# Substitutions in a minibinder against the flagellar secretion chaperone FliS

The target is the flagellar secretion chaperone FliS from Clostridia.

Target sequence: MNNSYRAYMQSQVMTAPKEKLVIMMYDGILRFARGAKEACLRNDIEEANRNLIKAQSIVGELMGSLNFEAGDIAKSLFLLYDYMHRRLIEANVKKDPEIIEEVCGMAAELKEAWQQSLKALKEAPTEADAGG

Starting binder sequence: MTKERLDEIFSAAFKILDIAERYTGVDVKEAKKKLKEEYEYYESKDDLTDEELRYLVLFVLAVGV

Here is the predicted structure of the unmutated complex.
Amino acid sequence: MNNSYRAYMQSQVMTAPKEKLVIMMYDGILRFARGAKEACLRNDIEEANRNLIKAQSIVGELMGSLNFEAGDIAKSLFLLYDYMHRRLIEANVKKDPEIIEEVCGMAAELKEAWQQSLKALKEAPTEADAGG
Amino acid sequence: MTKERLDEIFSAAFKILDIAERYTGVDVKEAKKKLKEEYEYYESKDDLTDEELRYLVLFVLAVGV
Repeated sequence: MNNSYRAYMQSQVMTAPKEKLVIMMYDGILRFARGAKEACLRNDIEEANRNLIKAQSIVGELMGSLNFEAGDIAKSLFLLYDYMHRRLIEANVKKDPEIIEEVCGMAAELKEAWQQSLKALKEAPTEADAGG
Repeated sequence: MTKERLDEIFSAAFKILDIAERYTGVDVKEAKKKLKEEYEYYESKDDLTDEELRYLVLFVLAVGV
């Protein structure tokens, strides 16, 4: 478990709803993975390492925060996050921007699905229903 | 309206299972079966409040509370 990520999460949990925190974690993975891809393309190895380690840390925190009482979906998410984590490690060893792009695609798909579920919460016609 | 919102939430959960299967090869048949059972349970209930729907989103997407 990564202590710097936990400090970041503790600060955000004190100020943000839990459903928003998941979006922020996916956005963080995307930001750091994209930063690492750009660094690889310009041969900035130290920046690529730093960004990939940060992306790995966020994936590790997603894995550690899973609610396994949710049953089989939590197991499937764990395997998916484990794959992402292993791919980020391999990307860092090889400095391979194609592996980084694969993880970006995965994070973007997950973010889209999560946003769909949050949109359903906000799609209640609050102004139409409340305004009458 | 609650049924439509339930469809959106559970559709997102099914998409996540599809993503997991596509990238890892994990067999999601049992997970999808149990997810459908949970959908049918909530579909059979009276309209859920906004708070209940929020809990459902977190639970179905396995976010620790």

All structures and binding effects are computational predictions, with no experimental measurement behind them.

## 1. Val28Asn + Lys34Glu + Leu61Trp

Val28Asn + Lys34Glu + Leu61Trp leaves predicted binding about level with the starting design, which remains the reference. Trp61 reaches beyond target Trp114 to Tyr26, Ala113 and Ser117, and Asn28 hydrogen-bonds to target Ser76. Glu34, however, replaces a salt bridge to target Asp72 with a pairing of like charges, so gains and losses may cancel.

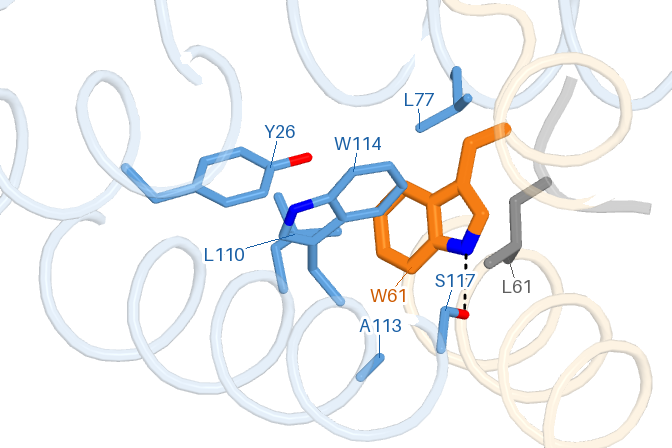
Leu61Trp near target Tyr26, Trp114 and Ser117, with the old side chain gray, the new one orange and target residues blue. Here and below, any dashes link polar atoms that lie close in one sampled model; the text follows the consensus of the predictions, so the two can differ.

## 2. Ser11Asp + Tyr23Phe + Leu61Tyr

Ser11Asp + Tyr23Phe + Leu61Tyr is predicted to bind worse. Asp11 and Tyr61 keep their predecessors' partners, but Phe23 lacks the hydroxyl that bonds to target Glu109 and also loses Leu80. Position 23 is a plausible cause, though it is not isolated.

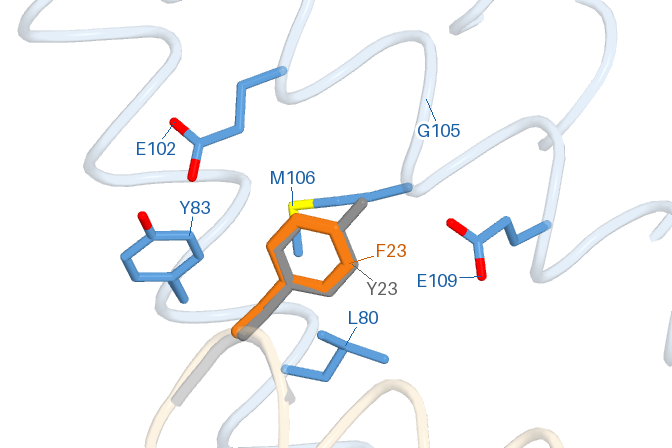
Tyr23Phe with target Leu80, Tyr83, Met106 and Glu109.

## 3. Ala62Leu + Val65Ile

With Ala62Leu + Val65Ile, the modelled interaction gets much weaker. In the binder's C-terminal loop, Ala62 rests against target Ala74 and forms a backbone hydrogen bond with Asn67. Leu62 gives up both for target Trp114, suggesting that its bulk displaces the loop, although Ile65 adds contacts with target Val22 and Ser65.

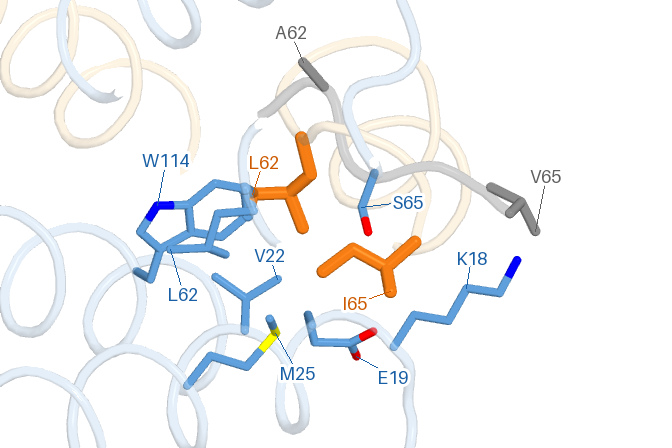
Ala62Leu + Val65Ile near target Lys18, Val22, Ser65 and Trp114.

## 4. Ala12Gly + Leu58Phe + Phe59Tyr

Ala12Gly + Leu58Phe + Phe59Tyr is roughly neutral in the calculation and is not kept. Gly12 sheds most of alanine's packing, Phe58 loses target Trp114, and Tyr59 loses target Glu69. A new hydrogen bond from the backbone of binder Ile9 to target Ser117 may compensate.

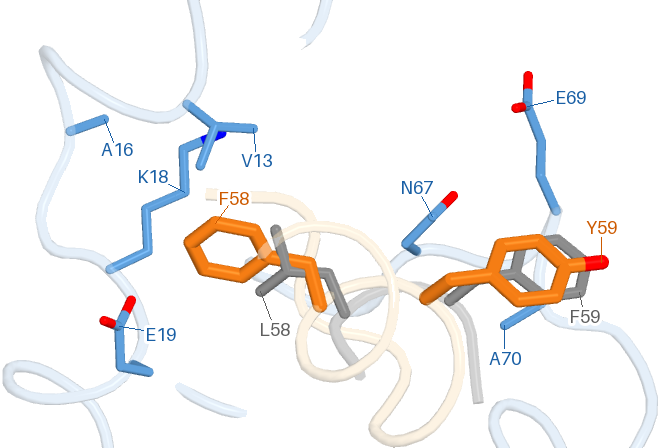
Leu58Phe + Phe59Tyr beside target Lys18, Glu19, Glu69 and Ala70.

## 5. Glu8Asn + Ser11Gly

Glu8Asn + Ser11Gly is predicted to bind better and becomes the reference. Both first-helix positions lose hydrogen bonds to target Gln116, although Asn8 still lies against it. Removing the negative charge near target Glu123 may help, but that pairing also disappears in earlier variants without a gain, so the explanation is incomplete.

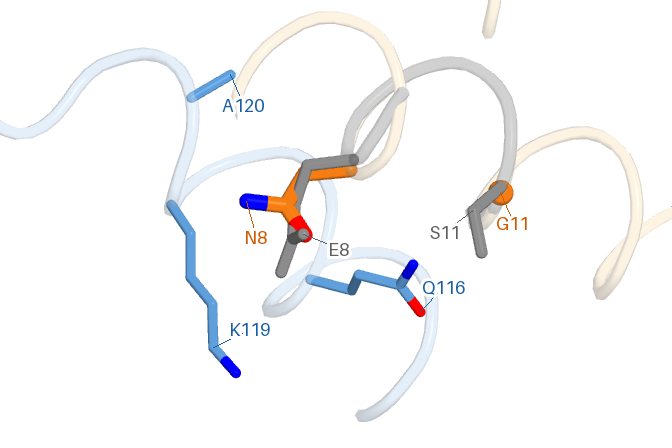
Glu8Asn + Ser11Gly with target Gln116, Lys119 and Ala120.

## 6. Ala20Gln + Val63Phe

The calculation disfavors Ala20Gln + Val63Phe. Gln20 adds a hydrogen bond to target Ser76, and Phe63 extends to target Lys18 and Ser65. Binder Tyr23, however, separates from target Leu80 and Tyr83, perhaps because the longer side chain one helical turn away crowds it.

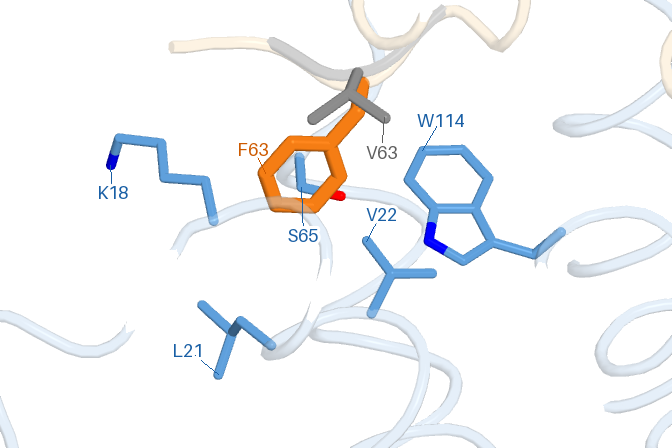
Val63Phe among target Lys18, Val22, Ser65 and Trp114.

## 7. Ile9Gln + Ile19Asn + Ala62Asn

Ile9Gln + Ile19Asn + Ala62Asn brings a large predicted loss. Gln9 and Asn19 gain hydrogen bonds but surrender nonpolar contacts with target Ala120 and Leu110, respectively. Asn62 loses target Ala74 and the backbone bond to Asn67. Poorer helix packing and a loosened loop may both contribute.

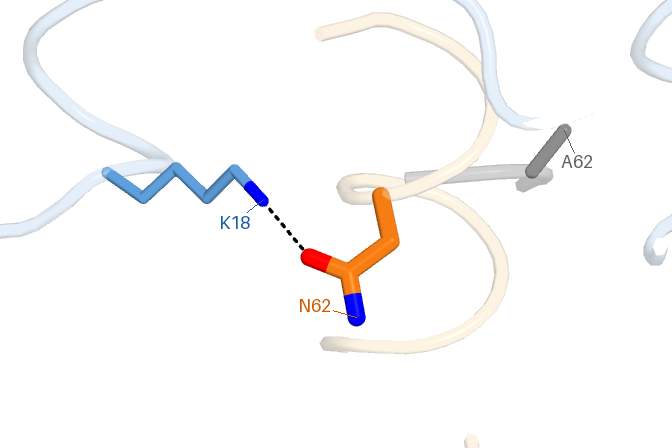
Ala62Asn and target Lys18, with the old binder superimposed on the new pose.

## 8. Tyr23Leu + Ala62Asn

Tyr23Leu + Ala62Asn is expected to hurt binding greatly. Leu23 keeps target Leu80 and Met106 but loses Tyr83, Glu102 and the hydrogen bond to Glu109. Asn62 stays against target Ala74 this time, yet again lacks the backbone bond to Asn67. The two effects cannot be separated.

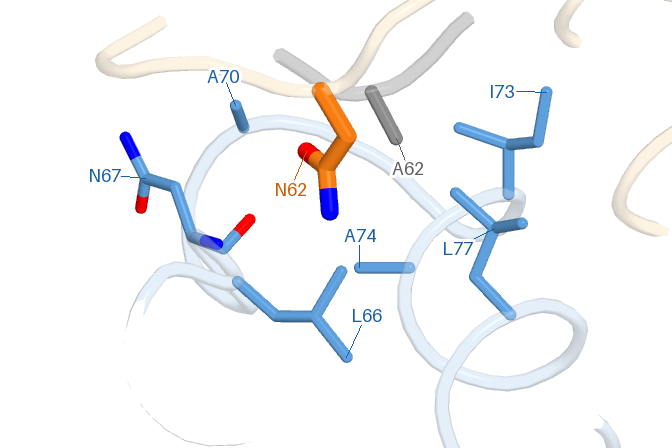
Ala62Asn near target Leu66, Asn67 and Ala74.

## 9. Val60Ala + Val65Gly

Val60Ala + Val65Gly weakens the modelled interaction. Position 60 only grazes target Ile73 with either side chain, while Gly65 loses a backbone hydrogen bond to target Lys18. A more flexible terminus may be responsible, though the contacts offer little evidence.

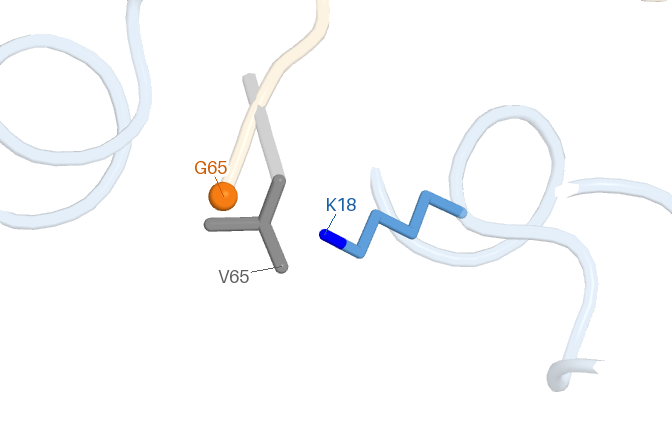
Val65Gly and target Lys18, with the old binder overlaid on the new pose.

## 10. Lys15Glu + Ala62Phe

Predicted binding is far worse with Lys15Glu + Ala62Phe. Glu15 loses a hydrogen bond to target Gln116 and brings negative charge near Glu109. Phe62, like leucine before it, moves to target Trp114, and the loop's backbone bonds to target Asn67 and Ser65 both disappear. Repulsion may compound a poor fit.

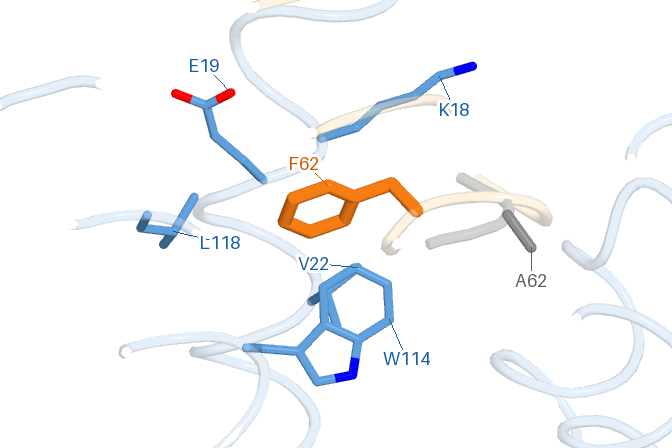
Ala62Phe near target Val22 and Trp114, with the old binder superimposed on the new pose.

## 11. Asp7Tyr + Ala12Ile + Tyr23Phe

Asp7Tyr + Ala12Ile + Tyr23Phe is strongly disfavored by the calculation. Tyr7 finds no lasting partner, and Phe23 preserves the ring's packing but again loses the bond to target Glu109. Ile12 places a branched side chain against target Ala113, Gln116 and Ser117, where the helices may be too close to accommodate it.

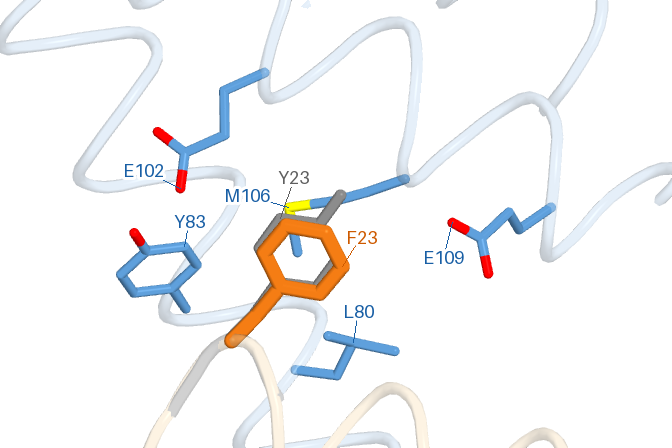
Tyr23Phe among target Leu80, Tyr83, Glu102, Met106 and Glu109.

## 12. Asn8Phe + Gly11Ser + Val28Thr

Asn8Phe + Gly11Ser + Val28Thr makes little predicted difference, and the reference stands. Phe8 spreads onto target Lys119 and Ala120, while Ser11 and Thr28 remain peripheral. Binder Lys15 trades its bond to target Gln116 for a salt bridge with Glu112. Added contact at this edge appears to offer little.

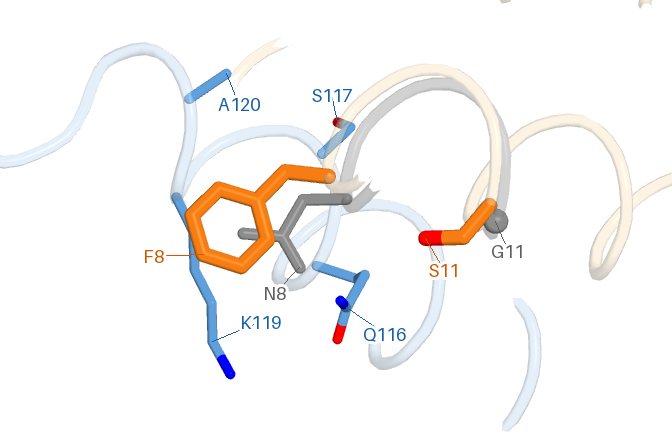
Asn8Phe + Gly11Ser beside target Gln116, Lys119 and Ala120.

## 13. Asp7Leu + Ala20Tyr + Val28His

A large predicted loss follows Asp7Leu + Ala20Tyr + Val28His. Leu7 hardly meets the target, while Tyr20 gains target Leu79 and His28 reaches target Asp72. As with Gln20, binder Tyr23 loses target Leu80 and Tyr83, supporting the inference that position 20 needs to stay small.

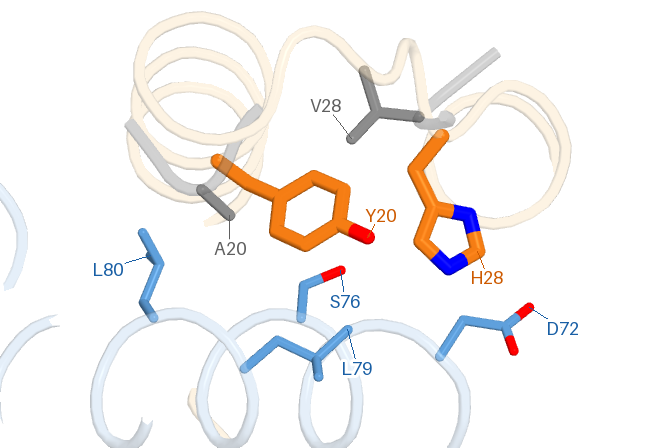
Ala20Tyr + Val28His with target Asp72, Ser76, Leu79 and Leu80.

## 14. Arg5Lys + Asp50Gln

Arg5Lys + Asp50Gln gives a predicted gain and is carried forward as the reference. Lys5 still touches target Ala120 but lacks arginine's hydrogen bond there and its salt bridge to Glu123. In the third helix, Gln50 removes a negative charge near that same glutamate and bonds to the backbone of target Leu121, which plausibly outweighs those losses.

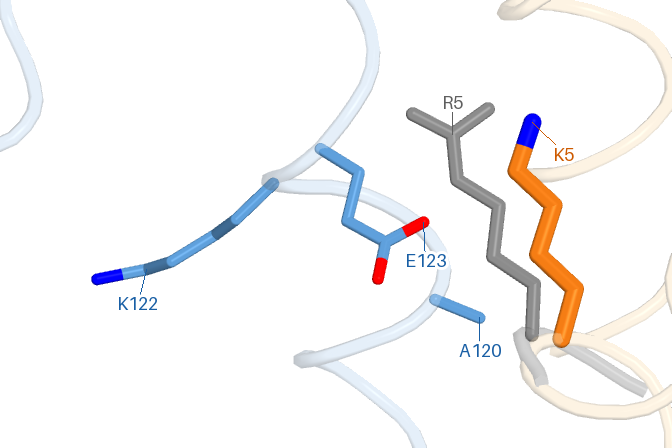
Arg5Lys near target Ala120, Lys122 and Glu123.

## 15. Phe59Tyr + Leu61Phe

Phe59Tyr + Leu61Phe is expected to hurt binding. Tyr59 loses target Glu69, while Phe61 adds target Ala113 and Ser117. Elsewhere, binder Ala20, Leu53 and Leu58 lose target Leu80, Leu121 and Lys18, respectively, suggesting that the new ring is accommodated at the expense of other packing.

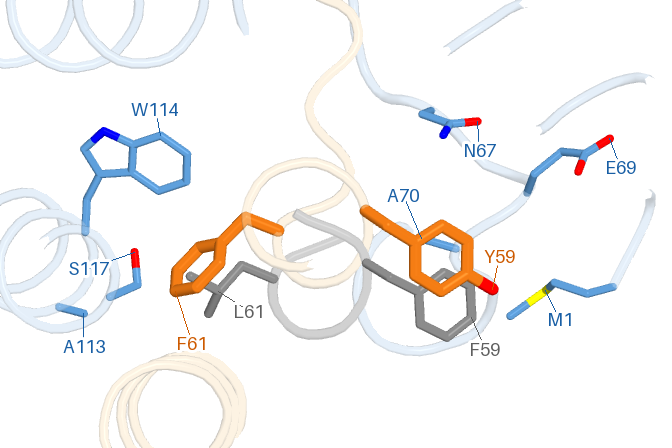
Phe59Tyr + Leu61Phe with target Glu69, Ala70, Ala113, Trp114 and Ser117.

## 16. Ala12Gly + Val57Ile + Phe59Tyr

With Ala12Gly + Val57Ile + Phe59Tyr, the modelled interaction gets stronger, and the variant becomes the reference. Ile57 extends from target Leu121 to Ser117 and Leu118. As in variant 4, Gly12 packs less, the binder's Ile9 backbone bonds to target Ser117, and Tyr59 loses target Glu69. That variant's neutral result points toward Ile57 here, although its reference and third substitution differ.

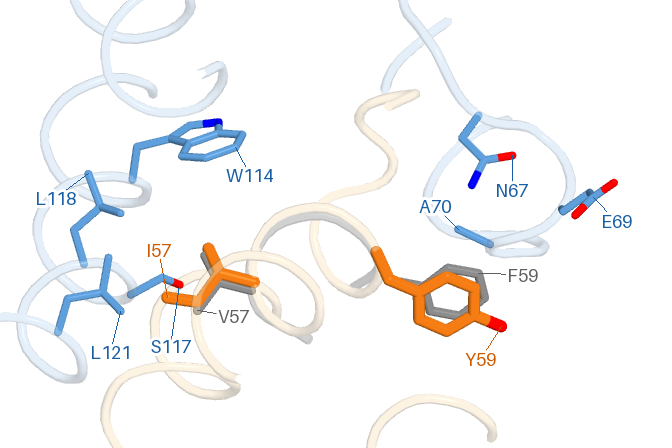
Val57Ile + Phe59Tyr near target Ala70, Ser117, Leu118 and Leu121.

## Final design

Variant 16 is the best overall and is predicted to bind far better than the start, with a confidently modelled interface. It carries Arg5Lys + Glu8Asn + Ser11Gly + Ala12Gly + Asp50Gln + Val57Ile + Phe59Tyr.

Final binder sequence: MTKEKLDNIFGGAFKILDIAERYTGVDVKEAKKKLKEEYEYYESKDDLTQEELRYLILYVLAVGV

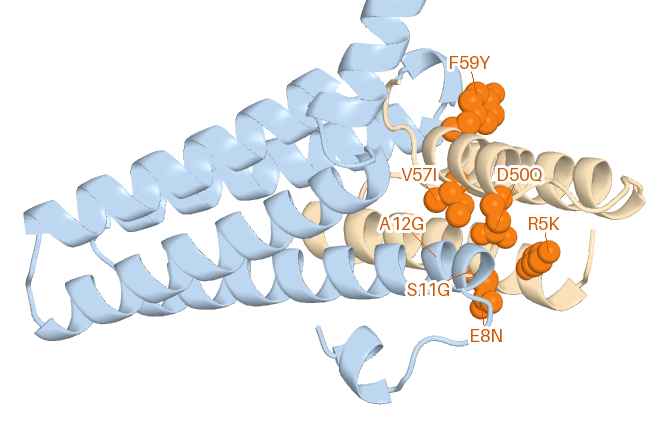
The final complex, with the target pale blue, the binder pale orange and side chains that differ from the start as orange spheres.

## What the predictions favor

Because substitutions always come in groups, preferences at single positions are inferences. On the binder's first helix, the predictions favor nonpolar Ile16, Leu17 and Ile19 against target Ile73, Leu77, Leu80 and Leu110. Tyrosine suits position 23, where its ring meets target Leu80, Tyr83 and Met106 and its hydroxyl joins binder Arg22 in engaging target Glu109. Positions 12 and 20 are best kept small.

On the third helix, aliphatic Ile57, Leu58 and Leu61 cover the region around target Trp114, Leu118 and Leu121, while binder Arg54 pairs with target Glu19. No variant with an aromatic residue at 58 or 61 gives a predicted gain. The terminal loop favors alanine at 62 and intact backbone bonds to target Asn67 and Ser65: every variant with a larger residue there is predicted to bind far worse.

The calculations thus argue against bulk at binder positions 12, 20 and 62, against removing the Tyr23 hydroxyl, and against acidic side chains near target Glu109 or Glu123. New contacts seldom appear to help when they displace existing ones.